# Changes to a minibinder against a Clostridia eL8/eL30/eS12/Gadd45 domain protein

The target is a ribosomal protein eL8/eL30/eS12/Gadd45 domain-containing protein from Clostridia.

Target sequence: MEIKNNTRLYGMLGFAMRAGRVIIGTEIVCSSMSRRGKDSPKLVLVSFTASAGTKKKVLTKSEFYHIDCIVIDIDSGELGRLLGKTYAPTVIAITDERFADEIKRAIGSDNQGGDQ

Starting binder, the first template: MSLEEALEERLKKSFPGVDEDIKRFIAMIFLLFLRMVEKYGGPDTDPEKRKELLEELEEFLKEYEKNYDKELADFGRKVFKELYEAYEEYIK

None of these binders has been made or assayed, so every structure and effect on binding is a prediction.

## 1. E4L, E8K, R24E and K92Q

Binder Glu4 forms a salt bridge with target Arg98, and binder Arg24 sits near the like charges of target Arg8 and Arg105. The binder's Glu8 and Lys92 make no lasting contact. The variant is predicted to weaken binding and cannot be placed reliably on the target. Losing the bridge may outweigh any relief of repulsion.

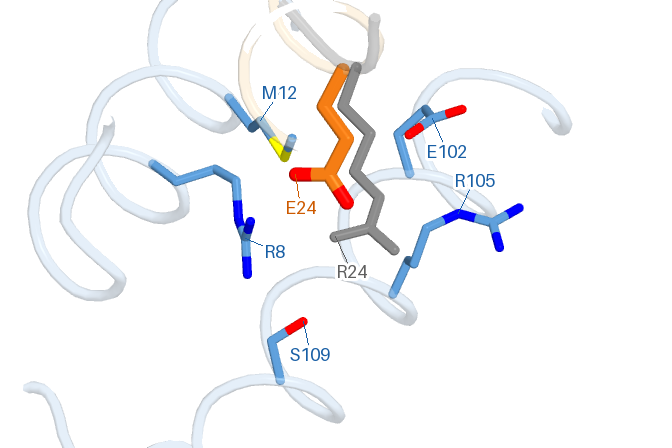
R24E near target Arg8, Glu102 and Arg105, overlaid on the template's pose, with the old side chain gray, the new one orange and target residues blue. Here and below, any dashes link polar atoms that lie close in one sampled model; the discussion ignores those that don't recur across predictions.

## 2. I22V

Binder Ile22, in helix 2, has no consistent contact with the target. Removing one methyl group is predicted to be deleterious. The binding mode becomes uncertain, which the contacts do not explain.

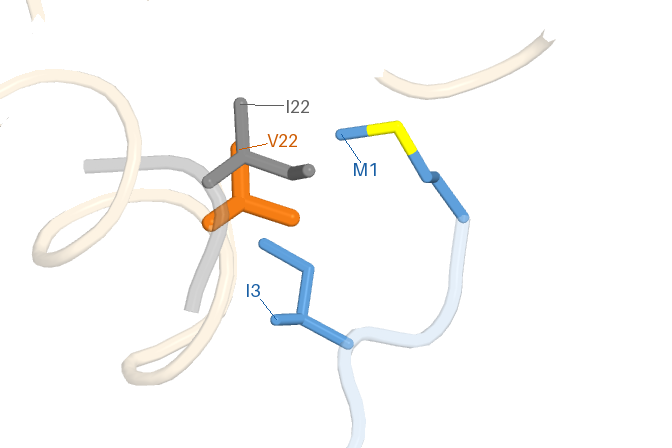
I22V with target Met1 and Ile3.

## 3. M28Q

Binder Met28 lies against target Met12, Phe15, Phe99 and Glu102. With glutamine here, predicted affinity decreases. No dependable complex emerges, perhaps because a polar amide is costly to bury in this largely hydrophobic patch.

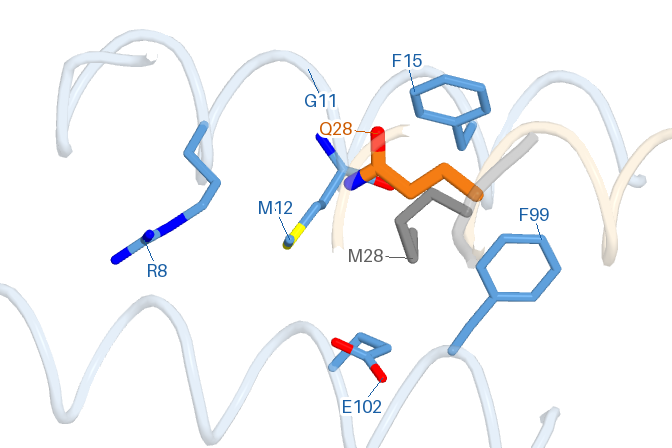
M28Q overlaid on the template's pose, among target Met12, Phe15, Phe99 and Glu102.

## 4. E4R, E56R, Y64R and E71T

Binder Glu4 and Glu56 pair with target Arg98 and Arg18, respectively. Binder Tyr64 grazes target Thr7, Gly11 and Phe15, while binder Glu71 has no regular partner. The combination is predicted to be damaging and leaves the pose unresolved. Adding arginines opposite an arginine-rich surface probably causes repulsion.

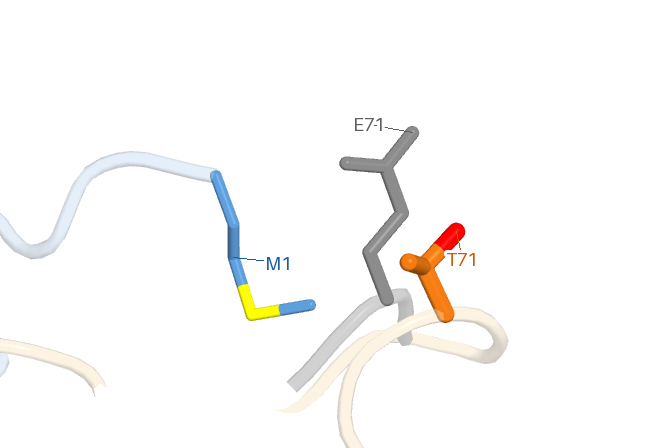
E71T and target Met1, shown in the template's pose.

## 5. E4F

An aromatic ring replaces binder Glu4, the helix 1 partner of target Arg98. This change is predicted to weaken binding. The model finds no trustworthy placement, suggesting that the charge pair helps anchor the binder.

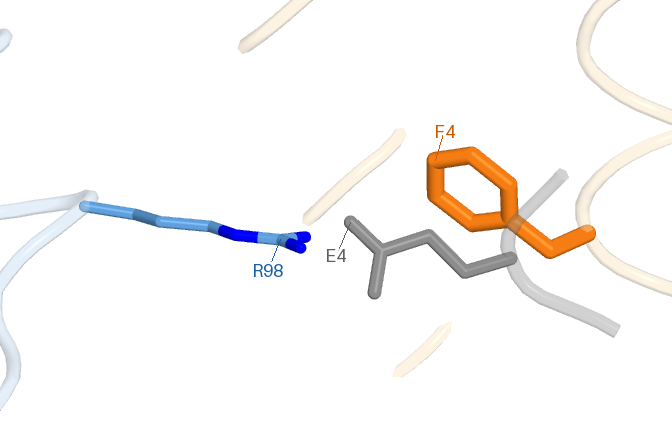
E4F beside target Arg98.

## 6. E8P, F25P, F60D and E63D

Binder Phe25 and Phe60 both touch target Phe15. Binder Phe60 and Glu63 also engage target Arg18, the latter through a salt bridge, whereas binder Glu8 lacks a partner. Predicted affinity decreases, and the interface is no longer well defined. The prolines could disrupt helices 1 and 2, and the variant also gives up aromatic contacts.

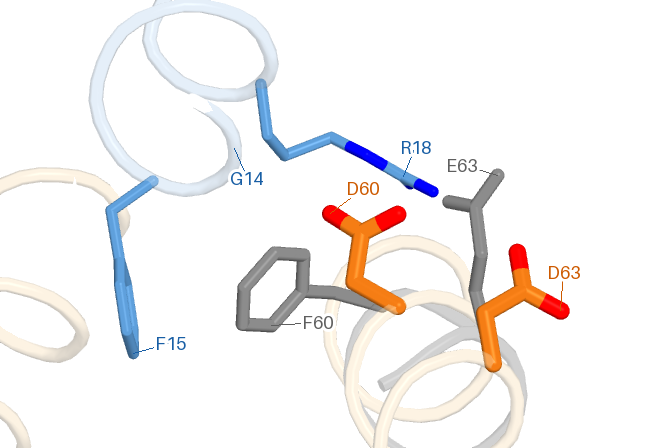
F60D and E63D superimposed on the template's pose, near target Gly14, Phe15 and Arg18.

## 7. F25L, L31V, F60K and E63D

The binder's Phe25, Phe60 and Glu63 engage the target's Phe15 and Arg18 region, and binder Leu31 rests against target Arg98 and Phe99. These changes are predicted to be deleterious, with no convincing pose. Smaller side chains may loosen the fit, and lysine may repel target Arg18.

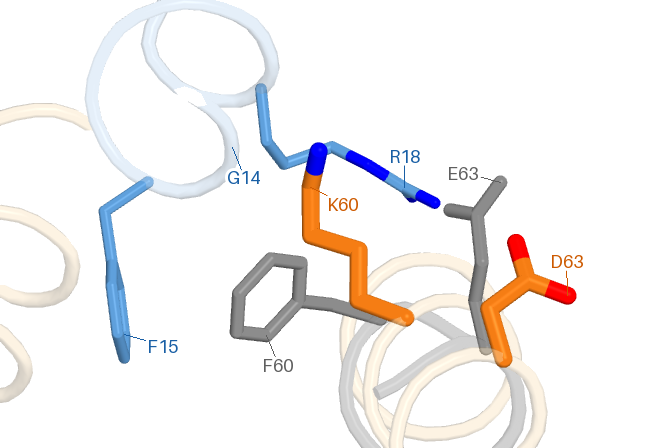
F60K and E63D facing target Phe15 and Arg18 in the template's pose.

## 8. L34R and L72I

Binder Leu34 only brushes target Arg98, and binder Leu72, in helix 4, makes no persistent target contact. The pair is predicted to weaken binding. Placement becomes unreliable, possibly through repulsion from target Arg98 or altered packing within the binder.

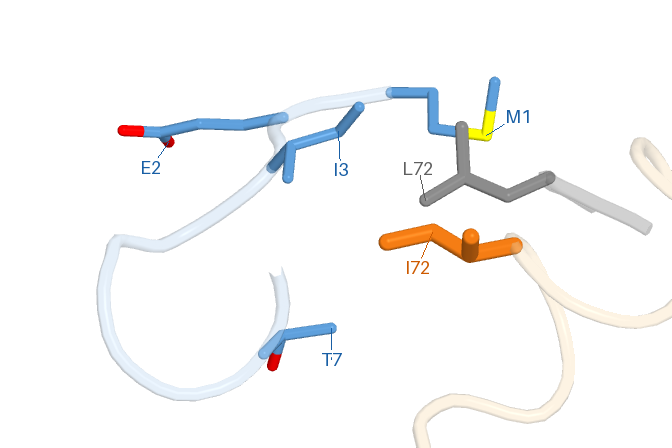
L72I with target Met1, Glu2, Ile3 and Thr7.

## 9. E56W

Binder Glu56 in helix 3 forms a salt bridge with target Arg18. Tryptophan here is predicted to be damaging. The complex cannot be modelled with confidence, and the likeliest cost is the lost charge pair.

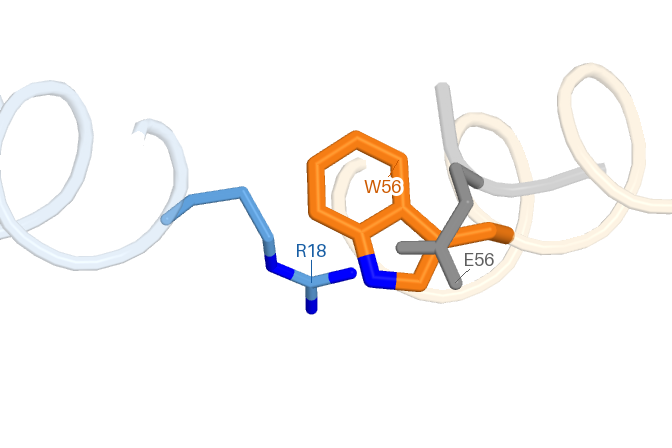
E56W and target Arg18, overlaid on the template's pose.

## 10. D19Y and Y68R

Binder Asp19 is a loop residue without a stable target contact, while binder Tyr68 lies against target Tyr10, Gly11 and Leu82. Predicted affinity decreases, and the binder's position is left in doubt. A charged side chain may suit this nonpolar patch poorly, though neither change is tried alone.

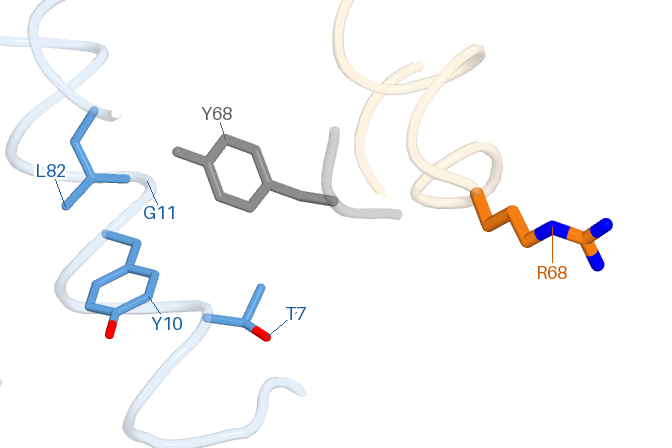
Y68R in the template's pose, near target Tyr10, Gly11 and Leu82.

## 11. D21S, R24H, E38F and F60V

Binder Asp21 and Glu38 bridge to target Arg8 and Arg21, respectively. Binder Arg24 is near target Arg8 and Arg105, and binder Phe60 contacts target Phe15 and Arg18. The set is predicted to be deleterious and yields no clear binding mode. Removing acidic partners and an aromatic ring together is a plausible cause.

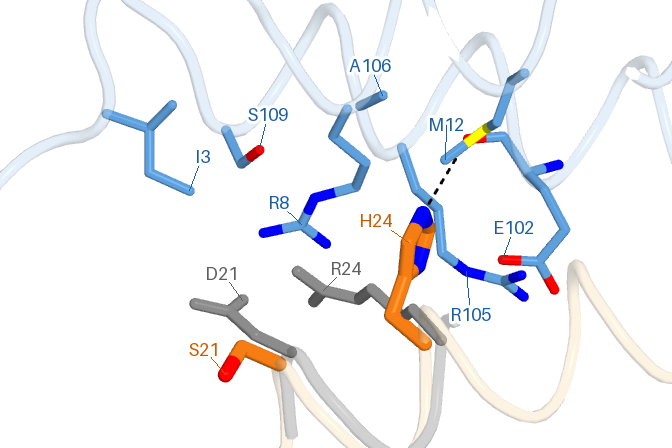
R24H and D21S near target Arg8, Met12 and Arg105.

## 12. E4D, R24Q, L31K and Y68F

Binder Glu4 and Leu31 meet target Arg98, with the leucine also touching target Phe99. Binder Arg24 neighbors target Arg8 and Arg105, and binder Tyr68 covers target Tyr10, Gly11 and Leu82. The variant is predicted to weaken binding, and its pose is uncertain. Lysine beside target Arg98 is one suspect, as is aspartate's shorter reach.

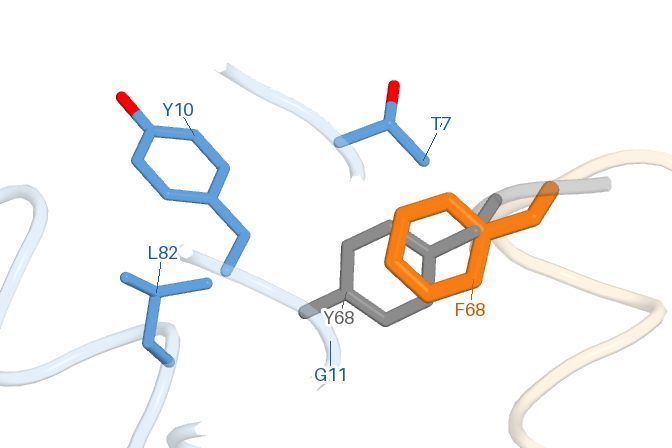
Y68F superimposed on the template's pose, beside target Tyr10, Gly11 and Leu82.

## 13. I29A

Binder Ile29, in helix 2, touches target Phe15. With alanine here, predicted affinity increases greatly, and this variant becomes the template.

Binder Ala29 keeps that contact. Binder Arg24 now lies against target Met12 and Ala106 and is no longer near the charge of target Arg105, while binder Tyr64 settles against target Gly11. The smaller, helix-favoring side chain probably lets the surrounding surfaces fit together better.

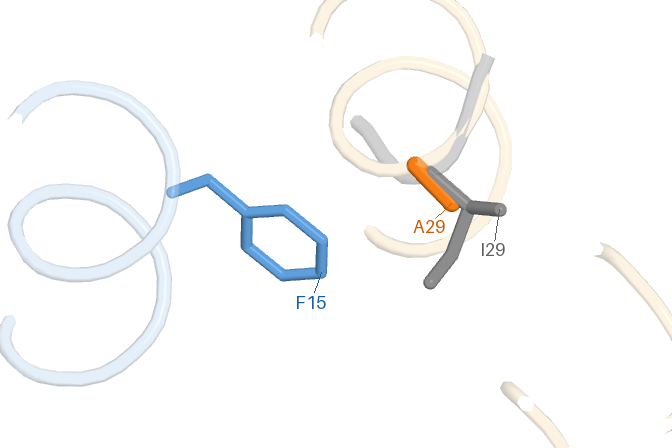
I29A against target Phe15.

## 14. E4R

In the new template, binder Glu4 still pairs with target Arg98. Reversing its charge is predicted to be damaging. Binder Arg4 touches the same target arginine, but attraction has become repulsion, which likely explains the loss.

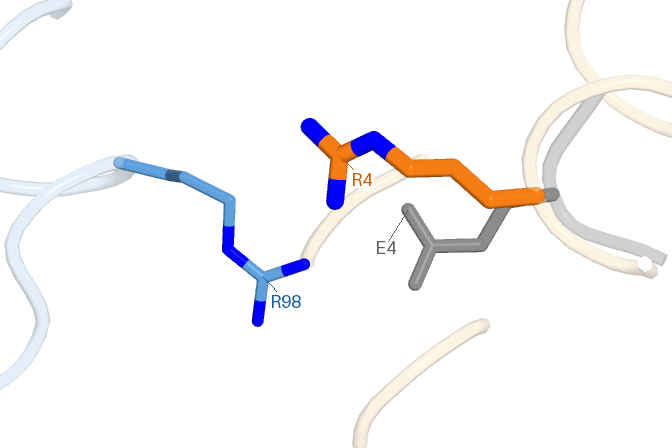
E4R next to target Arg98.

## 15. R24F and M28G

Binder Arg24 contacts target Met12 and Ala106, and binder Met28, a helical turn away, contacts target Met12, Phe15, Phe99 and Glu102. Together the changes are predicted to strengthen binding, and both enter the template.

Binder Phe24 lies against target Arg8, Arg105 and Ala106, while binder Gly28 only skims target Met12, Phe15 and Phe99. Binder Tyr64 loses contact with target Gly11 and Phe15, and binder Tyr68 with target Gly11. A neutral ring can stack on arginines without repelling them, and glycine may leave it room without burying a polar side chain. Neither change is isolated, so the credit belongs to the pair.

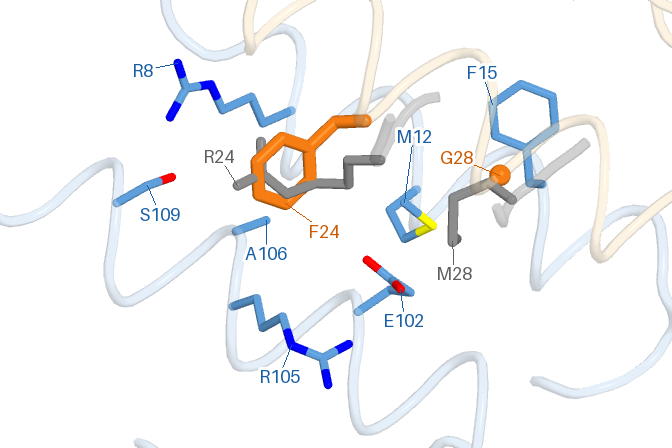
R24F and M28G among target Arg8, Met12, Phe15, Arg105 and Ala106.

## 16. E4R and L57F

Binder Glu4 retains its bridge to target Arg98, and binder Leu57 in helix 3 has no lasting target contact. The variant is predicted to be strongly deleterious, with no reliable pose. E4R alone kept a defined interface on the previous template, so the bulkier phenylalanine may add strain within the binder, although the template also differs.

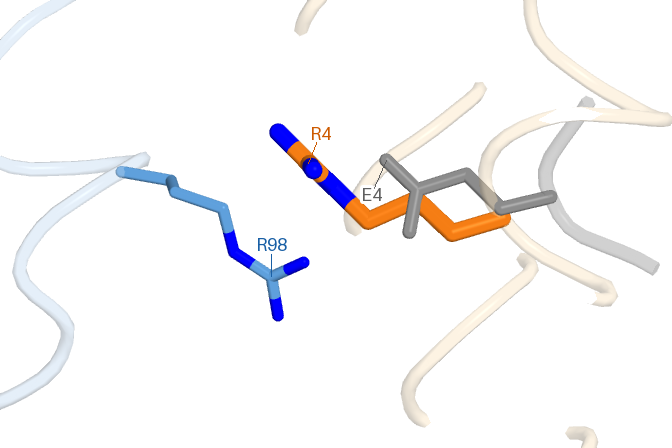
E4R with target Arg98.

## 17. E20M, A29P, E38R and E59V

Binder Glu20 lightly touches target Arg8, and binder Ala29 meets target Phe15. Binder Glu38 and Glu59 pair with target Arg21 and Arg18, respectively. Predicted affinity decreases sharply, and the binder cannot be positioned dependably. Proline may distort helix 2, compounding the loss of the salt bridges.

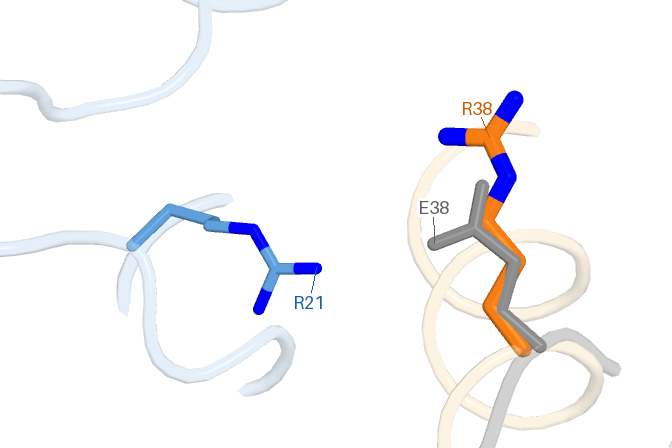
E38R opposite target Arg21, overlaid on the template's pose.

## 18. L7M, E52A, N67K and Y68L

Of these binder residues, only Tyr68 consistently touches the target, at Leu82. The group is predicted to be advantageous and is carried into the template.

Binder Leu68 contacts both Tyr10 and Leu82 of the target, and binder Lys67 grazes target Arg81, Leu82, Leu83 and Gly84. Binder Met7 and Ala52 gain no partners. Leucine may fit the nonpolar patch better, and lysine may favor the end of the target helix, but their separate contributions are unknown.

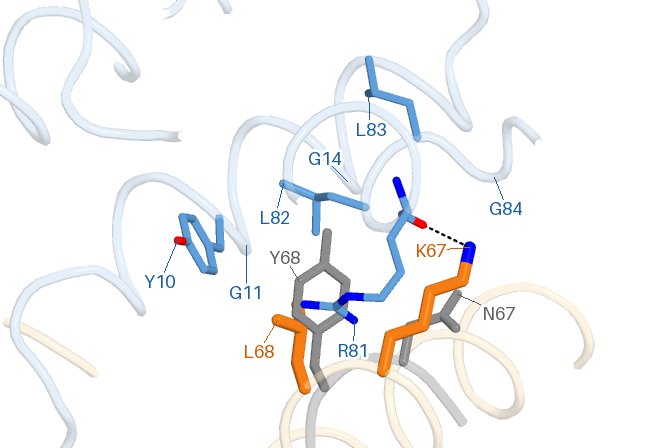
Y68L and N67K near target Tyr10, Arg81, Leu82, Leu83 and Gly84.

## 19. M36D and E59D

Binder Met36 makes glancing contact with target Arg18 and Ala19, and binder Glu59 bridges to target Arg18. The changes are predicted to weaken binding severely, leaving the complex poorly defined. Aspartate is short and a weak helix former, so it may miss the arginine or destabilize the binder despite its complementary charge.

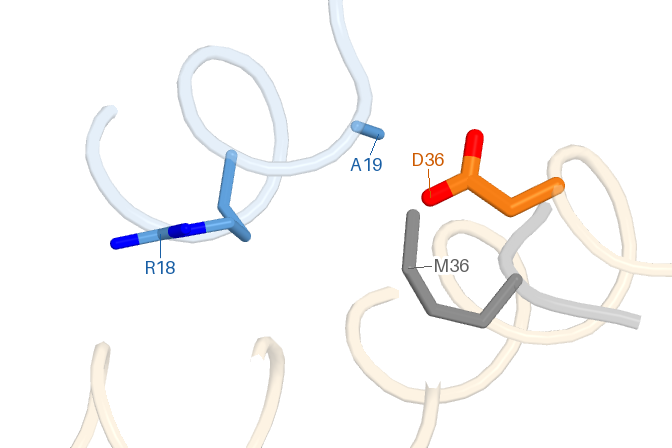
M36D in the template's pose, beside target Arg18 and Ala19.

## The final design

Variant 18 is the best overall, with a confidently modelled interface and predicted binding far stronger than at the start. It carries L7M, R24F, M28G, I29A, E52A, N67K and Y68L.

Final sequence: MSLEEAMEERLKKSFPGVDEDIKFFIAGAFLLFLRMVEKYGGPDTDPEKRKALLEELEEFLKEYEKKLDKELADFGRKVFKELYEAYEEYIK

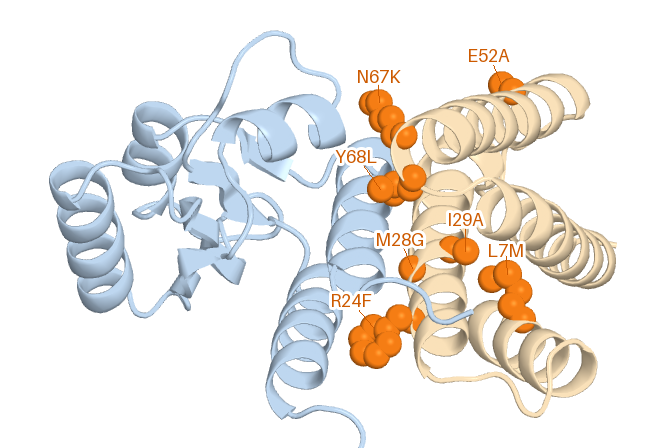
The final complex, with the target pale blue, the binder pale orange and side chains that differ from the start as orange spheres.

## What the target wants from a binder

The predictions favor a hydrophobic center around target Phe15, formed by binder Phe25, Ala29, Leu32 and Phe60, with binder Leu31 against target Arg98 and Phe99. A small side chain at binder position 29 gives the clearest single gain. Binder Phe24 with Gly28 suits the patch around target Arg8, Arg105 and Ala106, and binder Leu68 suits target Tyr10 and Leu82, though these are supported only in combinations.

Around this center, the predictions favor acids facing the target's arginines: binder Glu4 for Arg98, Asp21 for Arg8, Glu38 for Arg21, and Glu56, Glu59 and Glu63 for Arg18. Binder Arg35 supplies the opposite charge for target Asp96.

Single changes argue against replacing binder Glu4 or Glu56, putting glutamine at position 28, or trimming Ile22. Combined changes suggest, less firmly, avoiding helical prolines, shortened acids, added positive charge opposite target Arg18, Arg21 or Arg98, and loss of the ring at binder position 60.